# Designing a nanobody against PemK, one mutation at a time

Close to the end of this target's chain sits a tyrosine, broad and aromatic, followed by a short greasy tail of leucine, glycine and leucine. It gives a binder a flat ring to press against, greasy side chains to cover and exposed backbone to hydrogen-bond with. The target is the growth inhibitor PemK from Micromonosporaceae, a member of a family of bacterial toxins best known for cutting RNA. The binder is a nanobody, a single antibody domain that makes contact mainly through three loops, CDR1, CDR2 and CDR3.

Target, PemK: MIRGEVYEYTIGNLRARIVVVSANPYNPQRATFAVILGADVPTPKSPSLVPLAAGDPTRGTIDMTRLRPLTRENLGARIGRLTRTTLVAVDDALRTYLGL

Starting nanobody: QVQLQESGGGLVQAGGSLRLSCAASGSTSSILLMGWYRQAPGKEREFVAGILNKIMTLYADSVKGRFTISRDNDTVYLQMNSLKPEDTAVYYCAAKVPDPFRYGVLIVYWGQGTQVTVSS

Predicted starting complex, target first:
Amino acid sequence: MIRGEVYEYTIGNLRARIVVVSANPYNPQRATFAVILGADVPTPKSPSLVPLAAGDPTRGTIDMTRLRPLTRENLGARIGRLTRTTLVAVDDALRTYLGL
Amino acid sequence: QVQLQESGGGLVQAGGSLRLSCAASGSTSSILLMGWYRQAPGKEREFVAGILNKIMTLYADSVKGRFTISRDNDTVYLQMNSLKPEDTAVYYCAAKVPDPFRYGVLIVYWGQGTQVTVSS
């Protein structure tokens, strides 16, 4: 798995779509994901929200305030990878949210 | 509420090593990011290294390969090797917690700061 990949994922009893936002280069089995809010979820403008664009593998909005450790047992099908433009926006949003 | 206690700073020759530690107490289960920032005189505070979600290490490009962050329970350590005069700064431990009332906001708790001075 690599940064910007989009997967189906199970959070408790719920299915969600997630994007890999950080991978540990010294332990590649340790990754962090952000949750993708569905296209039907109203989202205000915020530096922590990155809307998906037409070239991206799914619709919706990436929410940087919803960061979780990736558990491989909960990982579902690979849906695709973010466009380069969207991944840059994710990197910017992540750095801004975390204050890096 | 999170309280941070730092230790381990000091004066060292270029090429030397120091190890910083920071113990967190209080409501530590809610910490999203814990790590180190630094501030040299006349400069803005900058990120050095951190642990996201207690498992994911992050490093500023300027310290990659020289500094190693690690965690034991609610204590984080920064092993600083191959120190350079440019690493001279006050180092601050930080713990960042999602604000339950303000969307997209992290509440930041800071340590008191510890001086690291690297002489040539």
């Amino acid at each position: 798995m690599i940064r910007g990949e989009v997967y189906e994922y199970t959070i408790g009893n719920l299915r969600a779509r997630i994007v890999v936002v950080s991978a540990n280069p010294y332990n590649p089995q340790r990754a962090t994901f952000a949750v993708i809010l569905g296209a039907d979820v109203p989202t205000p403008k915020s530096p922590s929200l990155v809307p998906l664009a037409a070239g991206d593998p799914t619709r919706g909005t990436i929410d940087m305030t919803r960061l979780r450790p990736l558990t491989r047992e909960n990982l579902g099908a690979r849906i695709g990878r973010l466009t380069r433009t969207t991944l840059v926006a994710v990197d910017d949003a992540l750095r801004t949210y975390l204050g890096l | 509420q999170v309280q941070l206690q730092e230790s381990g700073g000091g004066l060292v020759q270029a090429g030397g090593s120091l190890r910083l530690s920071c113990a967190a107490s209080g409501s530590t289960s809610s910490i999203l990011l814990m790590g180190w920032y630094r501030q040299a005189p006349g400069k803005e505070r900058e990120f050095v290294a951190g642990i996201l979600n207690k498992i994911m290490t992050l490093y500023a490009d300027s310290v990659k390969g020289r500094f190693t962050i690690s965690r034991d329970n609610d204590t984080v350590y920064l092993q600083m090797n191959s120190l350079k005069p440019e690493d001279t700064a006050v180092y601050y431990c930080a713990a960042k917690v999602p604000d339950p009332f303000r969307y997209g906001v992290l509440i930041v708790y800071w340590g008191q700061g510890t001086q690291v001075t690297v002489s040539s």

Both chains are numbered sequentially from their first residue. Everything below, structures and outcomes alike, is computed from a model's own judgment of the interface; nothing has been measured.

That tyrosine is the target's Y97. In the starting model, the binder's L32 (CDR1) and L106 (CDR3) pack on Y97 and its neighbor L98, while K96 (CDR3) hydrogen-bonds to the backbone of L98. Further along, Y103 (CDR3) packs on the target's L49, D63 and T65 and hydrogen-bonds to D63. CDR2 covers another patch: N53 and I55 lie on P69, and M56 reaches S22, A23 and N24.

Each design below changes the baseline, the best design so far, and replaces it only if predicted binding is stronger.

## 1. L32→Y

The first mutation, L32→Y in CDR1, is predicted to diminish binding sharply, so the baseline stays. L32 packs on the target's Y97 and L98. With tyrosine there, the model no longer settles on a trustworthy placement. Tyrosine is bulkier than leucine and carries a polar hydroxyl, which may suit this greasy contact poorly.

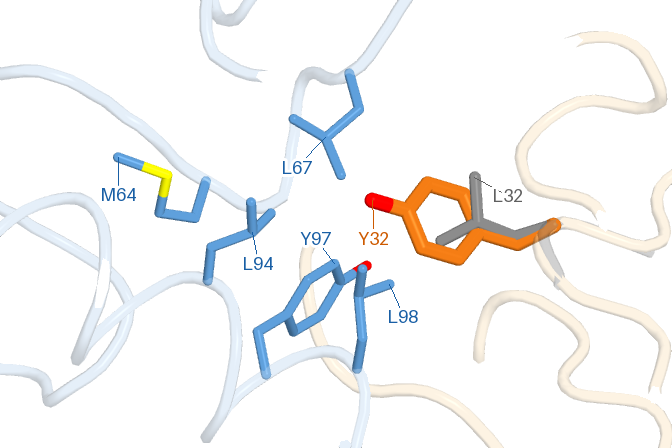
L32→Y laid onto the earlier design's pose, with the old side chain in gray, the new one in orange and target residues including Y97 and L98 in blue. The close-ups each come from a single predicted structure, whose polar contacts are dashed; the text counts only contacts that most of the models share.

## 2. L33→A with G104→S

This design pairs L33→A in CDR1 with G104→S in CDR3, and its predicted binding is far weaker. L33 only grazes the target's L98 and L100, and G104 lightly touches S48, T65 and Y97. The model has no reliable pose for the pair. Alanine gives up greasy bulk and serine adds a small polar group, but the two effects can't be separated here.

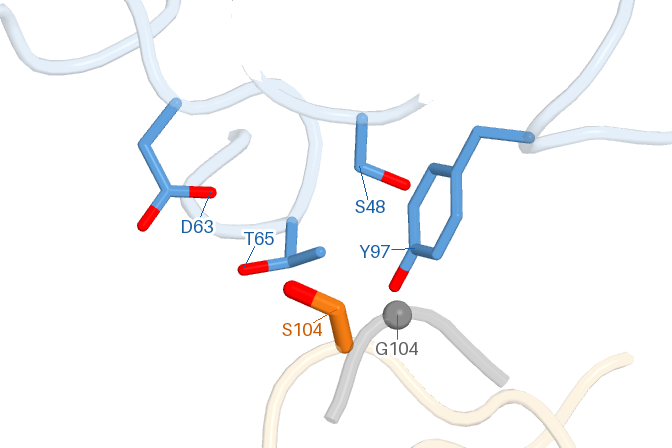
G104→S laid onto the earlier design's pose, near the target's S48, D63, T65 and Y97.

## 3. L32→F with I55→D

L32→F in CDR1 and I55→D in CDR2 come together, and binding is predicted to drop steeply. L32 holds the target's Y97 and L98; I55 packs on P69. Neither replacement ends up in a dependable position. Aspartate puts a charge where a greasy side chain met proline, a likely cost, though phenylalanine may share the blame.

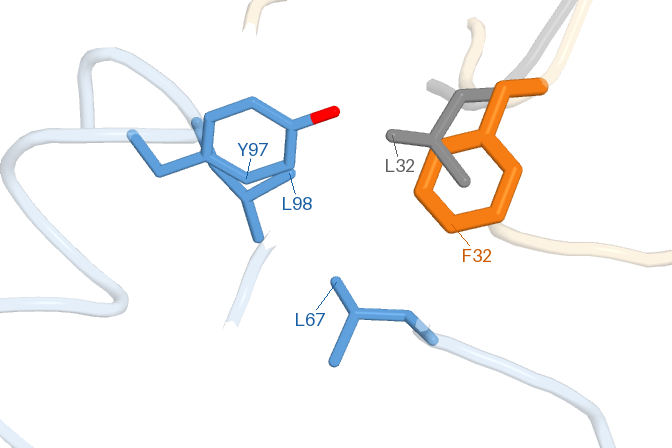
L32→F laid onto the earlier design's pose, beside the target's L67, Y97 and L98.

## 4. P98→L

With P98→L in CDR3, predicted binding is much weaker, and the baseline is unchanged. P98 makes only slight contact with the target's Y97, so little direct packing was at stake. Yet the model loses confidence in the whole placement. Proline is unusually rigid, and swapping it for flexible leucine may unsettle the loop.

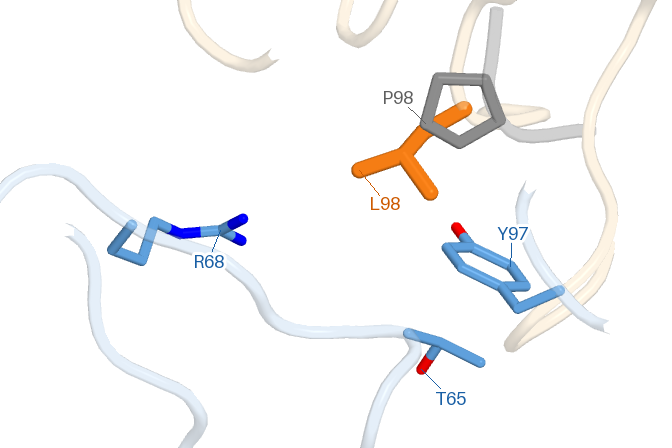
P98→L, with the target's T65, R68 and Y97.

## 5. K96→R with Y103→F

Two CDR3 mutations, K96→R and Y103→F, are predicted to diminish binding severely. K96 hydrogen-bonds to the backbone of the target's L98, while Y103 packs on L49, D63 and T65 and hydrogen-bonds to D63. The new pair gets no convincing pose. Phenylalanine lacks the hydroxyl and can't replace the bond to D63, a plausible loss; arginine keeps the positive charge but is larger, and its share is unknown.

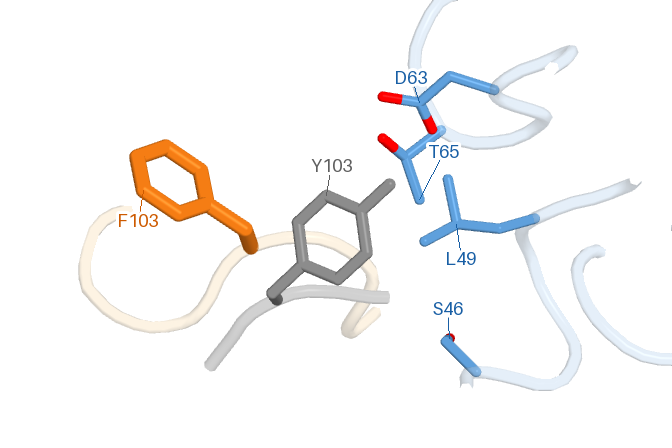
Y103→F laid onto the earlier design's pose, around the target's S46, L49, D63 and T65.

## 6. L33→R with I55→T

Here L33→R in CDR1 joins I55→T in CDR2, and predicted binding falls a long way. L33 sits lightly by the target's L98 and L100, and I55 packs on P69. No trusted arrangement emerges for either new residue. Arginine brings charge to a greasy neighborhood, and threonine is smaller and more polar than isoleucine; either could hurt.

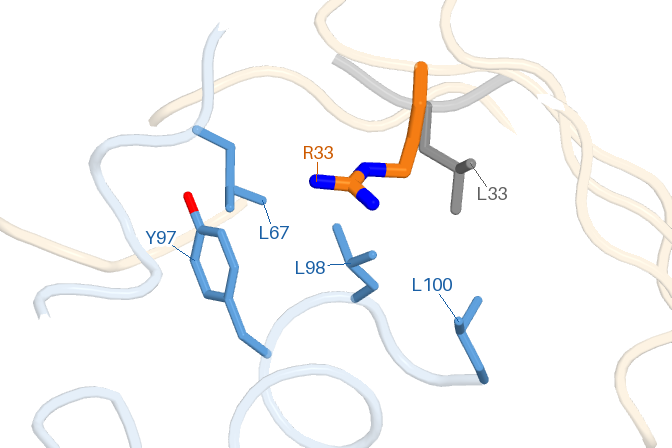
L33→R laid onto the earlier design's pose, near the target's L67, Y97, L98 and L100.

## 7. L32→V

L32→V, alone in CDR1, gives plainly weaker predicted binding, though the drop is less severe than in the designs before it. The side chain stays greasy but is shorter than leucine, so it probably covers less of the target's Y97 and L98. The model can't place this variant with confidence either, and the baseline holds.

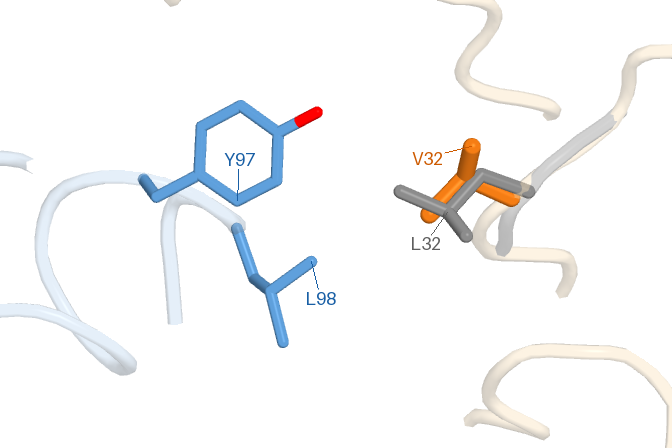
L32→V, facing the target's Y97 and L98.

## 8. L33→Y

Putting tyrosine in CDR1 through L33→Y is predicted to diminish binding, by a clear but not extreme margin. Leucine only skims the target's L98 and L100, so there seems to be room for a larger side chain to gain contact. Instead the pose becomes uncertain. Tyrosine's extra bulk and polar hydroxyl may both sit badly there.

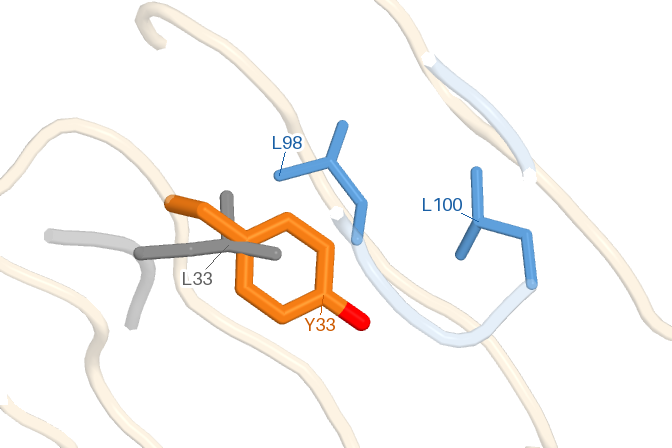
L33→Y, with the target's L98 and L100.

## 9. G104→Y

G104→Y in CDR3 swaps the smallest residue for one of the largest, and predicted binding is far weaker. G104 lies close to the target's S48, T65 and Y97 but has no side chain to pack. The model finds no firm position for the tyrosine, perhaps because there's too little space for it.

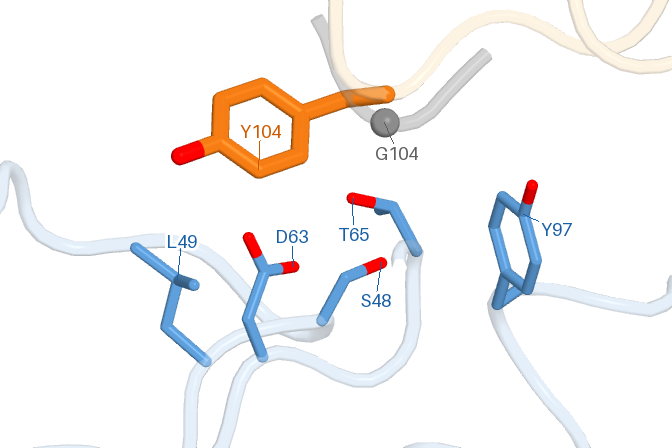
G104→Y, among the target's S48, L49, D63, T65 and Y97.

## 10. N53→L

The CDR2 mutation N53→L is predicted to boost binding greatly, and this design becomes the new baseline. N53 packed only on the target's P69. L53 packs on T32, L67, R68 and P69, a much broader footprint. Elsewhere, M56 gains contact with A31, and Y103 with S48. Leucine is greasy where asparagine is polar, which likely suits L67 and P69.

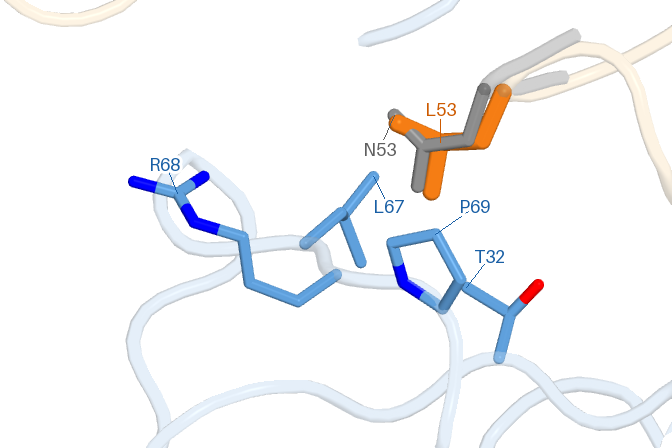
N53→L, with the target's T32, L67, R68 and P69.

## 11. G104→D with L106→V

G104→D and L106→V, both in CDR3, are tested on the new baseline, and predicted binding is far weaker. G104 brushes the target's S48, T65 and Y97; L106 packs on Y97 and L98. The combination has no pose the model stands behind. Aspartate adds bulk and charge, and valine shortens a greasy contact, so both are suspects.

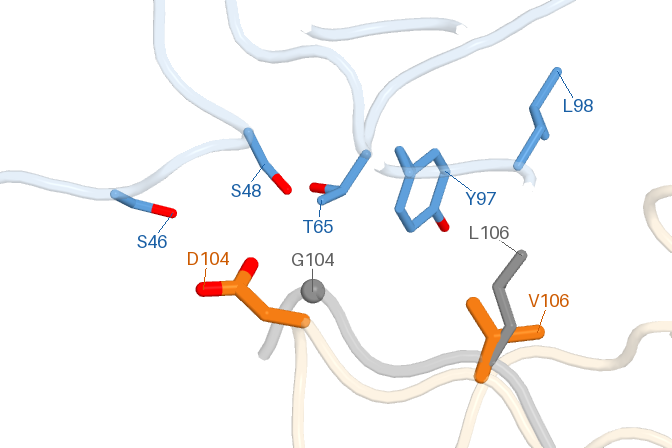
G104→D and L106→V laid onto the earlier design's pose, near the target's S46, S48, T65, Y97 and L98.

## 12. L33→I

L33→I, a subtle change in CDR1, is nonetheless predicted to diminish binding drastically. Isoleucine is as greasy as leucine and the same size, differing only in where it branches. The residue makes slight contact with the target's L98 and L100, and the new version has no settled pose. Those contacts don't explain so large a fall, and the baseline remains the L53 design.

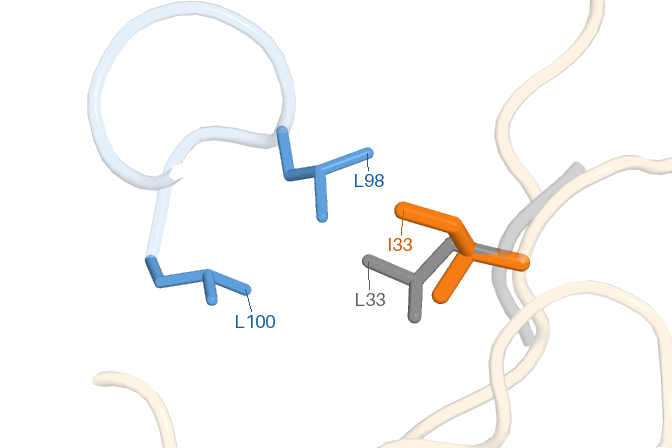
L33→I laid onto the earlier design's pose, beside the target's L98 and L100.

## 13. T57→P with Y59→G

T57→P and Y59→G, both in CDR2, together give stronger predicted binding, a plain gain that sets a new baseline. Neither original residue had a steady contact with the target. P57 now packs on Y26, while G59 still touches nothing consistently. I55 gains R30, as M56 gives up R30 and A31. Proline against an aromatic ring is a reasonable source of the gain, but the mutations weren't tested apart.

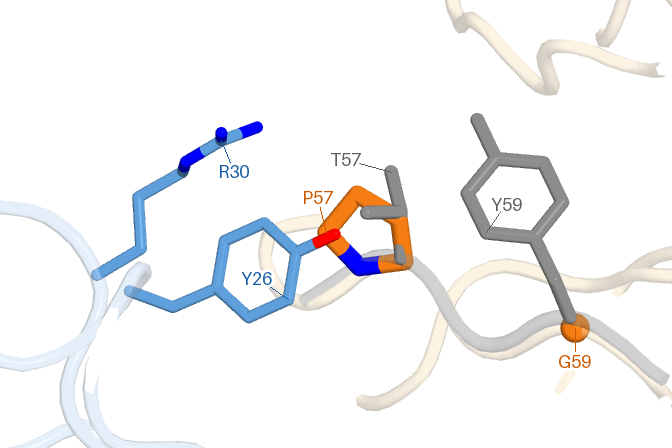
T57→P and Y59→G, with the target's Y26 and R30.

## 14. G104→Q

With G104→Q in CDR3, predicted binding is weaker, even though the new residue makes more contacts. Q104 hydrogen-bonds to the target's S46 and S48 and packs on S48 and T65. Meanwhile, neighboring Y103 loses its packing on L49 and D63. The new polar contacts probably don't repay that loss, and the baseline stays.

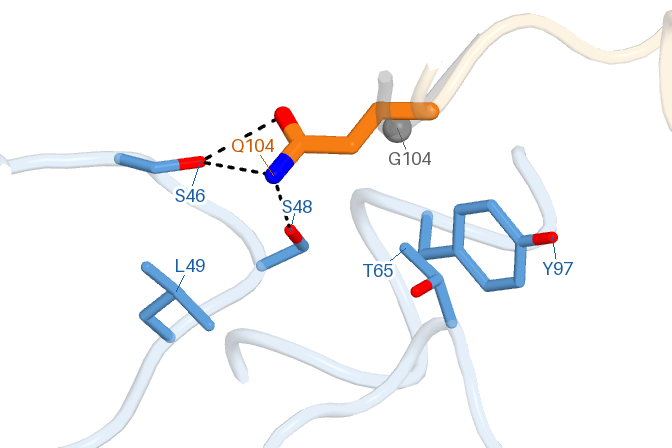
G104→Q, around the target's S46, S48, L49, T65 and Y97.

## 15. K96→G

K96→G strips a whole side chain from CDR3, and binding is predicted to weaken dramatically. In the current baseline, K96 hydrogen-bonds to the backbone of the target's L98 and G99. Glycine has no side chain to do this, and the model no longer commits to a pose. Losing those bonds is the likeliest reason, though glycine may also loosen the loop.

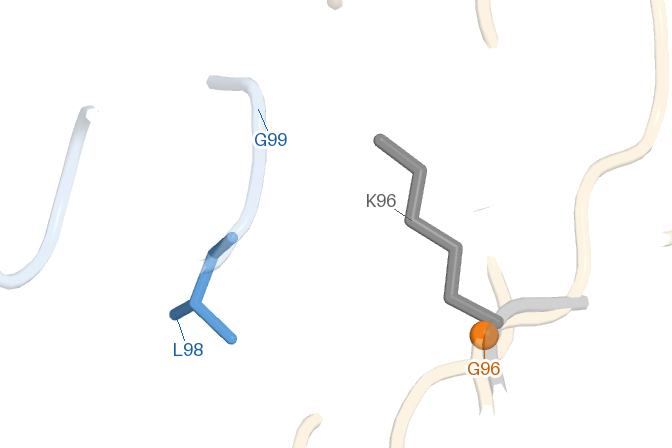
K96→G laid onto the earlier design's pose, near the target's L98 and G99.

## 16. L33→F with G104→N

L33→F in CDR1 and G104→N in CDR3 make a pair whose predicted binding is far weaker. Both gain contacts: F33 packs on the target's L98 and L100, and N104 hydrogen-bonds to S48 and packs on T65. But L32 loses its packing on L98, and Y103 loses L49 and D63. The added bulk may be displacing better contacts, though which mutation matters more is unclear.

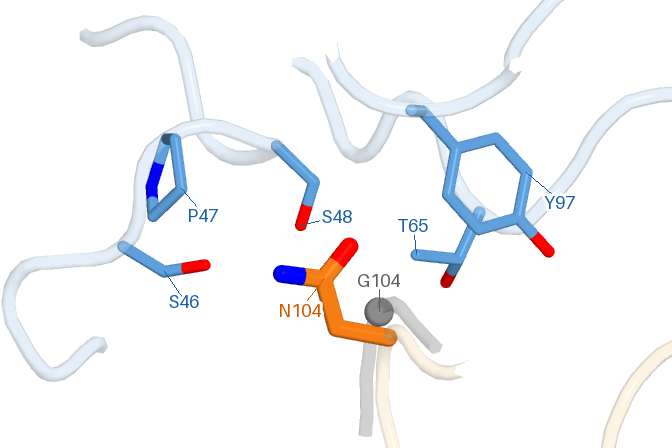
G104→N, with the target's S46, P47, S48, T65 and Y97.

## 17. M56→L

M56→L in CDR2 is predicted to boost binding clearly, and it's carried forward as the new baseline. Both the old methionine and the new leucine pack on the target's S22 and Y26, so the list of contacts doesn't explain the gain. Leucine is the less flexible of the two greasy side chains, and it may lose less freedom on binding.

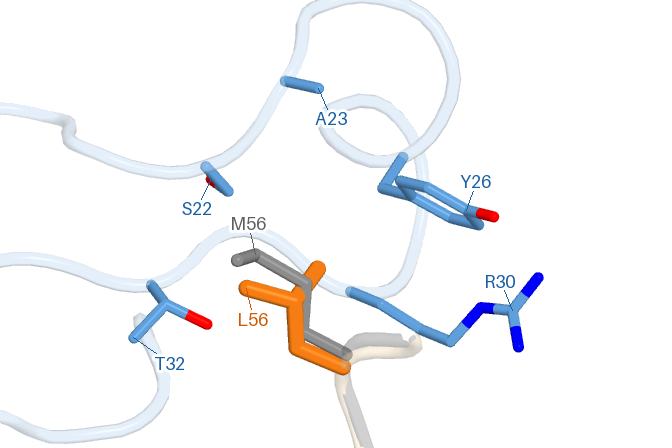
M56→L, beside the target's S22, A23, Y26, R30 and T32.

## 18. L32→N with K96→V

L32→N in CDR1 and K96→V in CDR3 strike two central contacts, and predicted binding is far weaker. L32 packs on the target's Y97 and L98; K96 hydrogen-bonds to the backbone of L98 and G99. Asparagine is polar where leucine was greasy, and valine's side chain can't hydrogen-bond. Either change could account for the lost pose.

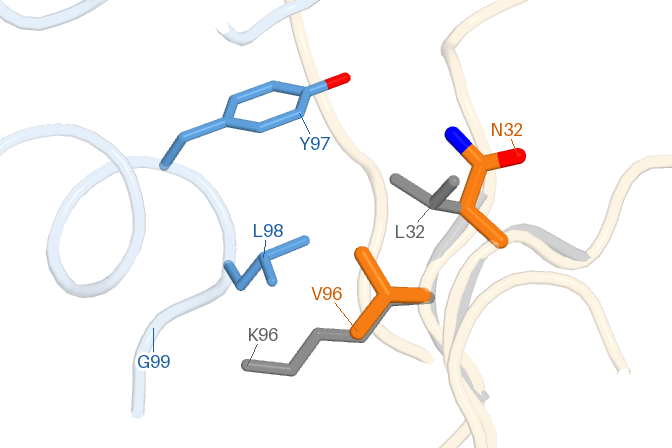
L32→N and K96→V laid onto the earlier design's pose, with the target's Y97, L98 and G99.

## 19. G104→A

G104→A, the smallest possible step up from glycine in CDR3, leaves predicted binding essentially unchanged, so the baseline is kept. A104 packs on the target's Y97, while Y103 loses its contact with S48. The small gain and small loss may roughly cancel.

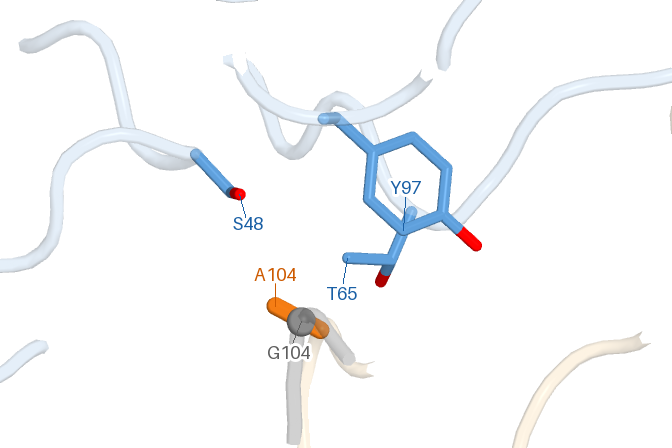
G104→A, near the target's S48, T65 and Y97.

## The design that leads

The best design overall is the one from M56→L, which also carries N53→L, T57→P and Y59→G. Its predicted binding is far stronger than the starting nanobody's, and the model is confident in its interface.

Final nanobody: QVQLQESGGGLVQAGGSLRLSCAASGSTSSILLMGWYRQAPGKEREFVAGILLKILPLGADSVKGRFTISRDNDTVYLQMNSLKPEDTAVYYCAAKVPDPFRYGVLIVYWGQGTQVTVSS

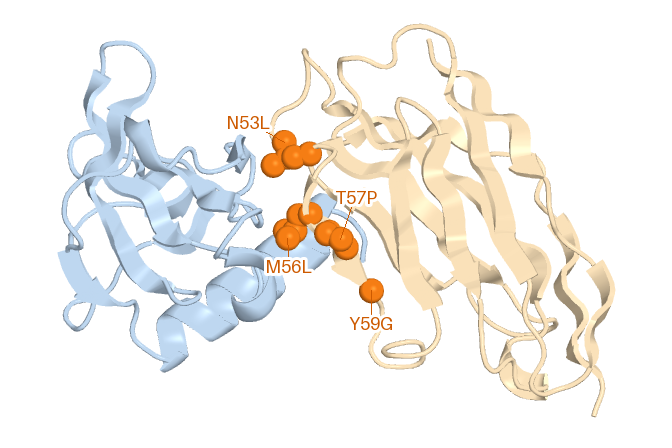
The whole final complex, with the target in pale blue, the binder in pale orange and the side chains that differ from the start as orange spheres.

## What this target wants from a binder

The predictions favor a greasy CDR2. Leucine at binder position 53 covers the target's T32, L67, R68 and P69 far better than asparagine, and leucine at 56 is preferred to methionine beside S22 and Y26. Proline at 57 adds contact with Y26, but its benefit was only seen together with glycine at 59. Isoleucine at 55 packs on R30 and P69; aspartate and threonine there appeared only in weaker pairs, so they're doubtful rather than excluded.

Around the target's Y97 and L98, the predictions favor keeping leucine at binder positions 32 and 33. At 32, tyrosine and valine each weakened predicted binding alone; at 33, tyrosine and isoleucine did. Leucine at 106 also packs on this patch, though its one replacement, valine, was never tested alone.

In CDR3, lysine at 96 should stay to hydrogen-bond with the backbone of L98 and G99: glycine alone was costly, and arginine and valine fared badly in pairs. Tyrosine at 103 offers both packing and a hydrogen bond to D63, though its removal was only tried alongside another mutation. Proline at 98 also looks worth keeping.

Position 104 wants to stay tiny. Glycine and alanine are predicted to perform alike, while glutamine and tyrosine weaken binding, and serine, aspartate and asparagine did no better in pairs. The glutamine design carries the broader lesson: a new hydrogen bond is a poor trade if it pulls a neighboring residue such as Y103 off its own contacts.